A lysine on a strand of the target, UPF0102 protein DRH79_02240 from a Cloacimonadota bacterium, places a positive charge amid the isoleucines and leucines of the binding site. The binder facing it is a 120-residue nanobody, numbered sequentially along its chain rather than by an antibody scheme. All structures and effects described here are computed, and none is measured in a laboratory.

Target sequence: MNLEHNKRLGQSGEDSAVDFLLSNGYKIITRNYHSAYGEIDIIALKDDTIVFIEVKTRSSNTEAALNSVSVSKQTKLTKTASIFLSQHTSYEQLATRFDVISIIHKSNRQQLNHLKDAF

Starting nanobody: QVQLQESGGGLVQAGGSLRLSCAASGSISKIIFMDWDRQAPGKQRELVATISSLGYTNYADSVKGRFTISRDNAKNTVYLQMNSLKPEDTAVYYCNAEQPESGGSIRTYWGQGTQVTVSS

This is the structural model for those sequences.
Amino acid sequence: MNLEHNKRLGQSGEDSAVDFLLSNGYKIITRNYHSAYGEIDIIALKDDTIVFIEVKTRSSNTEAALNSVSVSKQTKLTKTASIFLSQHTSYEQLATRFDVISIIHKSNRQQLNHLKDAF
Amino acid sequence: QVQLQESGGGLVQAGGSLRLSCAASGSISKIIFMDWDRQAPGKQRELVATISSLGYTNYADSVKGRFTISRDNAKNTVYLQMNSLKPEDTAVYYCNAEQPESGGSIRTYWGQGTQVTVSS
């Protein structure tokens, strides 16, 4: 699903992703959650589902890499999500999902693409 | 089996402050969010502030910079500090808590509400 989001002065790509998620009925559990394996940019809740979100920011339309996440990065994200669930057992019974939010800065505009269930 | 008890509402002049409290009891170890909502007469209930079990907070735009949500884990109590109150903040304020249950669904528990009235 491709959604355009107007860029605000000084707003980072991750902040834009949070604003988009909030306006689409997500609740943010935390940001920048790290483990020995890596970091998850945003962890959110929607429809009884824990959503682990990778935010990618680009300055061009090199779309082949826009929504993709390398196998190495997928492994790091999956391991970090497992650590999160083991340390925060209140969430362990909920379904989980991995999403990618891609933000493209073109001229003076942002284009936001939210790929649900990316891997 | 979560019980929520709000307190701290009342009548206050515009520009004043109130602090709402929400004490949680019962089977509360798995609560993942505690929120404050409000409902003014003739209007839909709206989210005011939320705090996650990891301490991440968010606010409605209409209250940003004026209201602060916080949590005292030792007392199992969530607070809403409301500063610079305006007549449009007049509403019944409700505490709620979200808790996952067996089977992976989330149940929401609601308090009874506390009236906040801001006079001009």

Each trial mutates the reference, meaning the best design so far.

## Trial 1: K30G

Relative to the starting design, K30G is predicted to favor complex formation. In CDR1, Lys30 rests against the target's Ser90, which glycine only grazes. The long, flexible side chain may cost more than it contributes, although the contacts alone do not explain the gain. The mutation is kept.

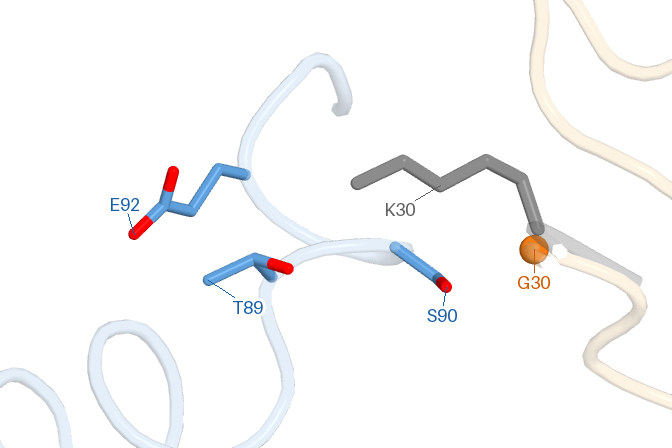
K30G beside the target's Thr89, Ser90 and Glu92, with the old side chain gray, the new one orange and target residues blue. Here and below, any dashes link polar atoms that lie close in one sampled model; some don't hold up in repeat predictions, and the text doesn't count them.

## Trial 2: N58Q and I106V

N58Q with I106V has no appreciable effect on predicted binding. In CDR2, Gln58 lies against the target's Leu22 as asparagine does. In CDR3, the smaller Val106 retains contact with the target's Leu45, Asp48 and Leu94 and adds a backbone hydrogen bond to Asp48. Both changes are conservative, and the reference stands.

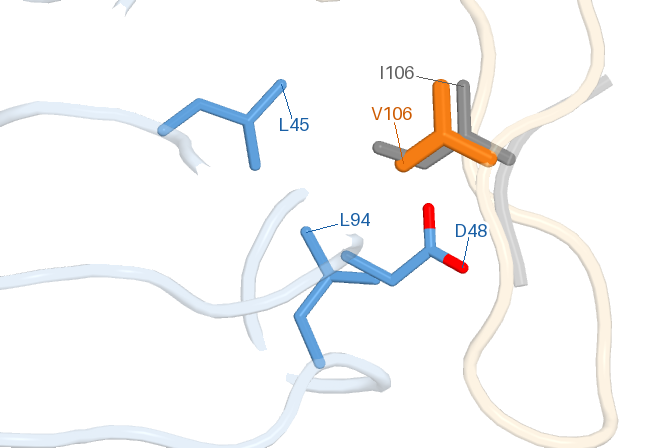
I106V with the target's Leu45, Asp48 and Leu94.

## Trial 3: I32F and Y56Q

The variant carrying I32F and Y56Q is modelled as a far weaker binder. In the reference, Ile32 meets the target's Ser90 and Tyr91, while Tyr56 covers its Ile28, Thr30 and Arg31. The variant docks differently: Phe32 has no lasting contact, and Gln56 touches the target's Thr78 and hydrogen-bonds to its Thr96. Added bulk at 32 or the missing ring at 56 could be responsible, and neither mutation is kept.

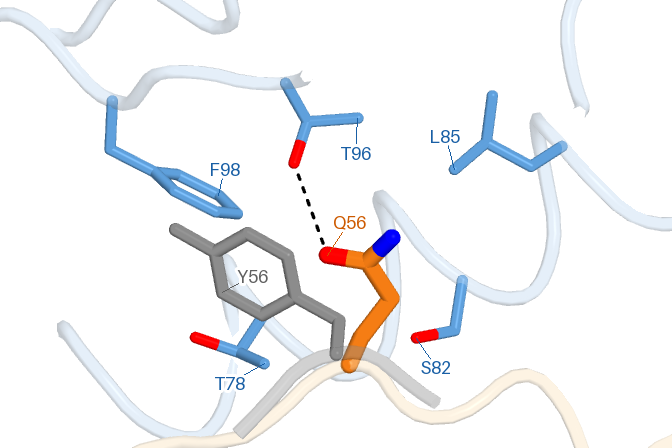
Y56Q, with the old binder laid onto the new pose, near the target's Thr78, Ser82, Leu85, Thr96 and Phe98.

## Trial 4: M34V and S53D

When M34V and S53D modify the binder, its predicted affinity rises. Neither methionine nor valine at 34 engages the target consistently. In CDR2, Asp53 preserves serine's hydrogen bond to the target's Tyr91 and also packs against it. A carboxylate is a good partner for a tyrosine hydroxyl, but an indirect contribution from Val34 cannot be excluded. Both enter the reference.

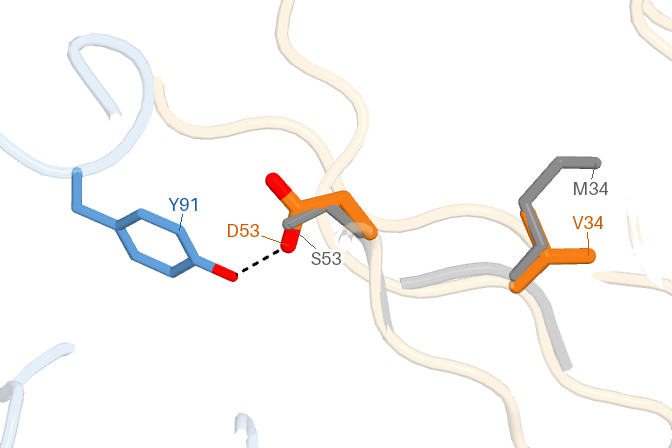
S53D and M34V, shown with the target's Tyr91.

## Trial 5: F33G

F33G brings a large predicted loss in complex formation. The CDR1 ring of Phe33 spans the target's Lys27, Ile28, Ile29 and Leu45, and glycine holds none of these contacts. The binder's Ile32 and Leu54 pick up Leu45 and Ile29, respectively, but apparently cannot replace a ring covering this largely hydrophobic patch. Phe33 stays.

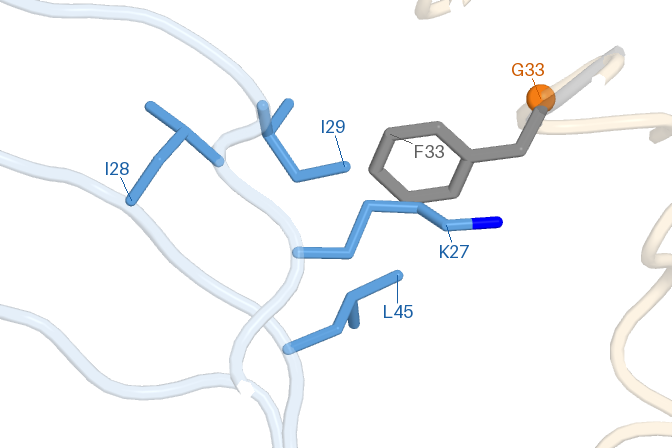
F33G facing the target's Lys27, Ile28, Ile29 and Leu45.

## Trial 6: S102R and I106V

Against the reference, the variant with S102R and I106V wins on predicted affinity. Ser102 only brushes the target's Gln93, whereas Arg102 forms a backbone hydrogen bond with it. Val106 gives up the target's Leu45, keeps Asp48 and Leu94, and again gains a backbone bond to Asp48. The benefit may come from how CDR3 is seated, though neither mutation is isolated. Both are carried forward.

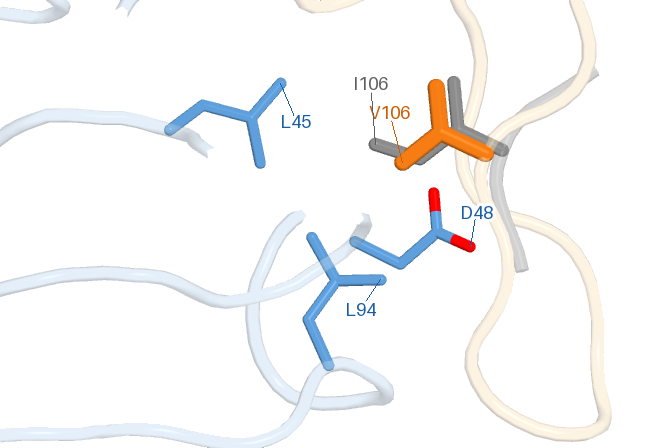
I106V next to the target's Leu45, Asp48 and Leu94.

## Trial 7: F33Q and R102K

Together, F33Q and R102K are expected to disfavor complex formation. Gln33 reaches only the target's Lys27, abandoning Ile28, Ile29 and Leu45, and Lys102 loses the backbone bond to the target's Gln93. A polar amide is a poor match for aliphatic side chains, so position 33 is a plausible cause, in line with F33G. The pair is discarded.

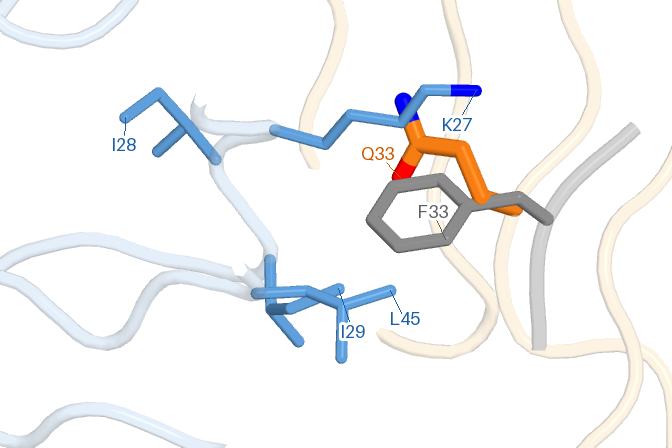
F33Q with the target's Lys27, Ile28, Ile29 and Leu45.

## Trial 8: D53I and L54M

D53I with L54M is strongly unfavorable for predicted binding. Ile53 lies against the target's His88 and Tyr91 but cannot hydrogen-bond through its side chain. Met54 keeps leucine's contacts with the target's Thr30 and Phe84, trading His88 for Ile29 and Tyr33. The new packing seemingly fails to make up for the lost polar bond or the altered fit of CDR2, and the reference is unchanged.

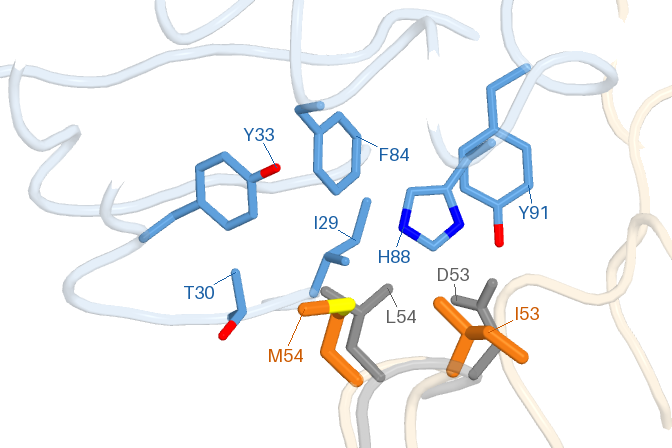
L54M and D53I among the target's Ile29, Thr30, Tyr33, Phe84, His88 and Tyr91.

## Trial 9: S105A

The S105A variant appears, as modelled, no different as a binder. Serine and alanine both merely skim the target's Asp48 and Leu94, suggesting that this CDR3 hydroxyl does little at the interface. Serine is retained.

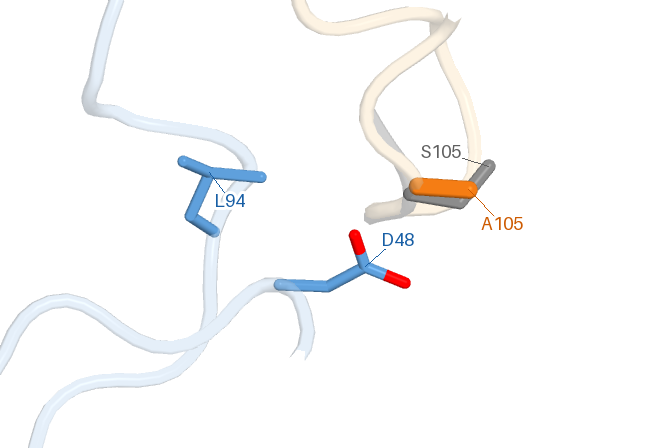
S105A near the target's Asp48 and Leu94.

## Trial 10: E98L

With E98L, the computed affinity increases. Glu98 in CDR3 both packs against the target's Lys27 and forms a salt bridge with it. Leucine keeps only the packing, while the binder's Thr50 gains a hydrogen bond to the lysine. Since the binder's Asp35 already supplies a countercharge, a second carboxylate may be less useful than a nonpolar neighbor for the lysine's hydrocarbon stem. Leu98 joins the reference.

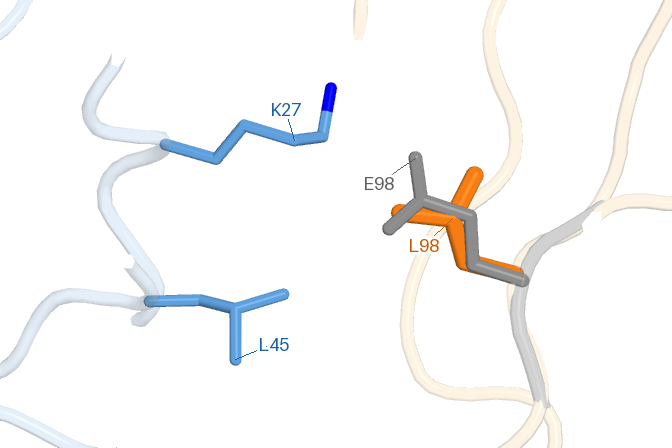
E98L beside the target's Lys27 and Leu45.

## Trial 11: P100A and E101D

P100A and E101D together make essentially no difference to predicted complex formation. Ala100 touches the target's Leu94 as proline does, and either acid at 101 has only marginal contact with the target's Gln93. A small nonpolar group at 100 seems sufficient. Neither change is adopted.

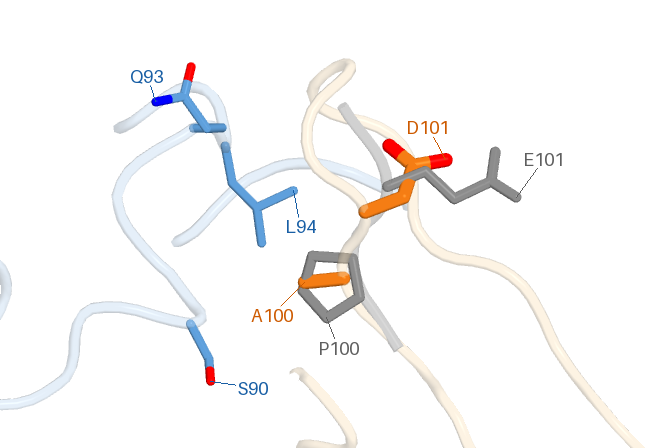
P100A and E101D with the target's Ser90, Gln93 and Leu94.

## Trial 12: D53F and Y56F

The variant with D53F and Y56F loses heavily on predicted affinity. Phe53 contacts the target's Ile29, Phe84, His88 and Tyr91 but lacks the hydrogen bond to Tyr91, and the binder's Leu54 loses Phe84 and His88, as though crowded out. Phe56 keeps the target's Ile28 and Arg31 but releases Ile29 and Thr30. As in trial 8, a hydrophobic residue at 53 accompanies a large loss, again alongside a second mutation. Both are dropped.

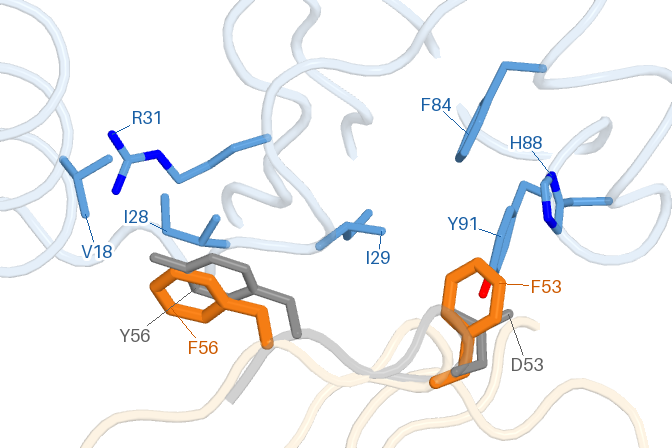
Y56F and D53F amid the target's Val18, Ile28, Ile29, Arg31, Phe84, His88 and Tyr91.

## Trial 13: T50S

T50S is predicted to leave complex formation about where it is. Serine preserves the hydrogen bond from this CDR2 position to the target's Lys27, so threonine's methyl group appears dispensable. The reference keeps Thr50.

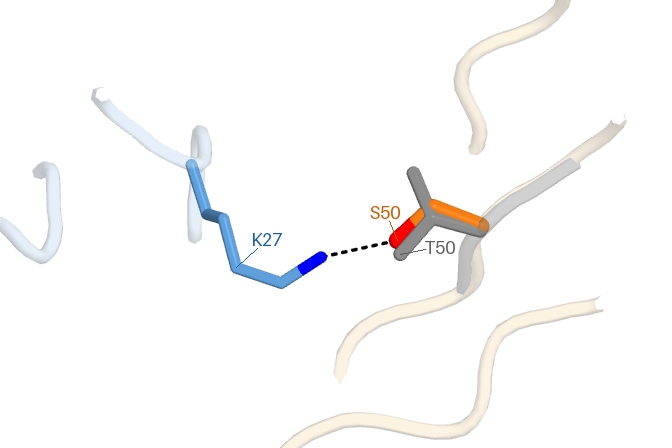
T50S and the target's Lys27.

## Trial 14: R102Q

R102Q has little effect on modelled binding. Gln102 loses the backbone hydrogen bond to the target's Gln93 and makes only glancing contact. Neither that bond nor the positive charge therefore seems essential, which strengthens the suspicion on F33Q in trial 7. Arg102 remains.

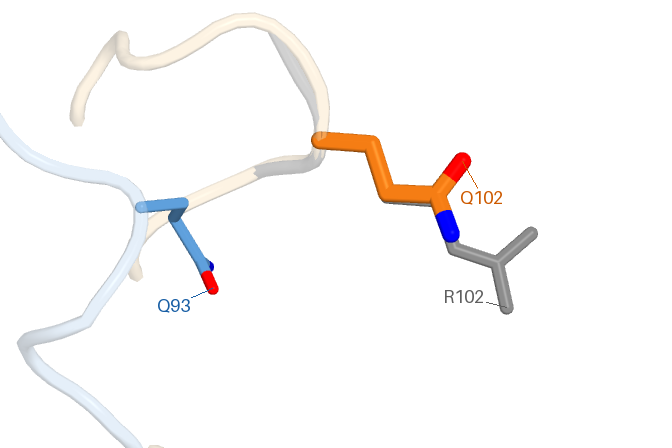
R102Q alongside the target's Gln93.

## Trial 15: S105T and V106I

With S105T and V106I, the variant looks about as strong a binder in prediction. Thr105 stays at the fringe of the target's Asp48 and Leu94. Ile106 keeps valine's backbone bond to Asp48 and contact with Leu94, and adds the target's Leu45. Either branched hydrophobic residue seems to fit, and the reference stands.

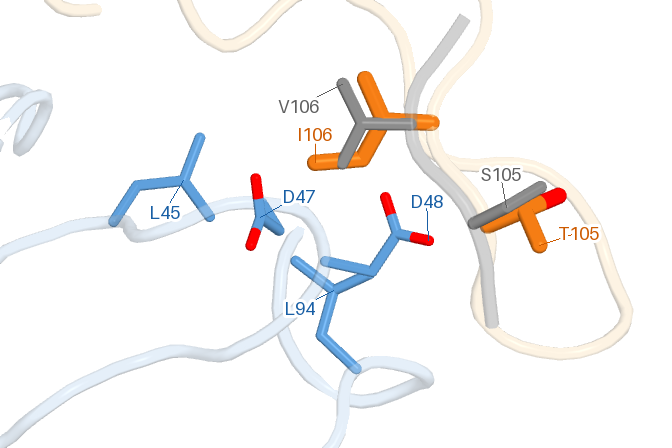
V106I and S105T with the target's Leu45, Asp47, Asp48 and Leu94.

## Trial 16: G30T and L54Y

Under G30T and L54Y, the expected affinity falls. Thr30, like glycine, scarcely meets the target's Ser90. Tyr54 keeps leucine's contacts, adds the target's Ile29 and Tyr33, and hydrogen-bonds to its His88. However, the binder's Asp53 no longer packs against the target's Tyr91, and its Asn58 leaves the target's Leu22. The larger ring may displace CDR2, although the loss of glycine could also matter. Neither mutation is kept.

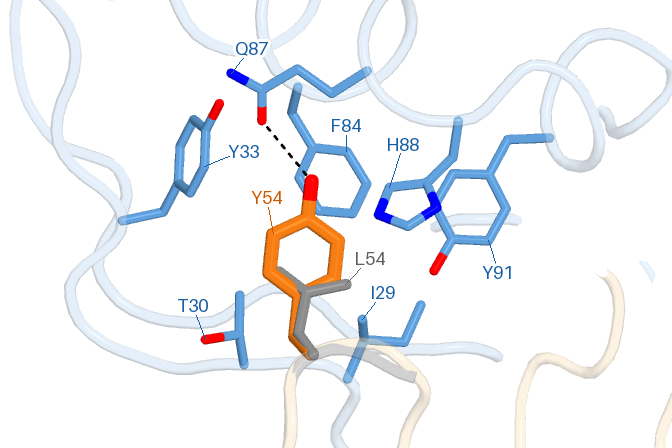
L54Y among the target's Ile29, Thr30, Tyr33, Phe84, Gln87, His88 and Tyr91.

## What the target wants from a binder

The best design overall is the reference from trial 10, carrying K30G, M34V, S53D, E98L, S102R and I106V. It is predicted to bind far better than the starting nanobody, and its interface is modelled with confidence.

Final nanobody: QVQLQESGGGLVQAGGSLRLSCAASGSISGIIFVDWDRQAPGKQRELVATISDLGYTNYADSVKGRFTISRDNAKNTVYLQMNSLKPEDTAVYYCNALQPERGGSVRTYWGQGTQVTVSS

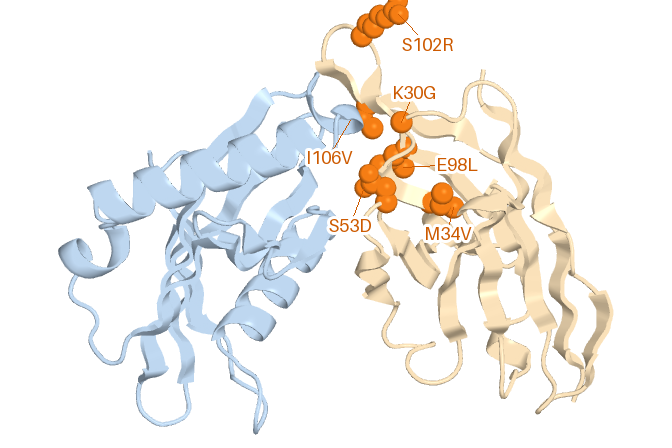
The whole final complex, with the target pale blue, the binder pale orange and side chains that differ from the start as orange spheres.

The predictions favor an aromatic ring at binder position 33, covering the target's Lys27, Ile28, Ile29 and Leu45. Around Lys27 they favor a mixed environment from the binder: a charge from Asp35, a hydroxyl at 50, and leucine rather than a second acid at 98. In CDR1, glycine is preferred to lysine at 30, and Ile32 rests on the target's Tyr91.

In CDR2, the favored arrangement has a small hydrogen-bonding residue such as aspartate at 53 for the target's Tyr91, Leu54 against its Thr30, Phe84 and His88, and Tyr56 along its strand from Ile28 to Arg31. The binder's Ser52 hydrogen-bonds to that strand's backbone at Ile29, though it is never varied. CDR3 is more permissive toward the target's Asp48, Gln93 and Leu94, accepting proline or alanine at 100, arginine or glutamine at 102, small residues at 105, and valine or isoleucine at 106.

The clearest change to avoid is removing the ring at 33. On the evidence of paired mutations only, the predictions also discourage hydrophobic residues at 53, longer or bulkier ones at 32 and 54, and replacing Tyr56, even where such changes create new contacts.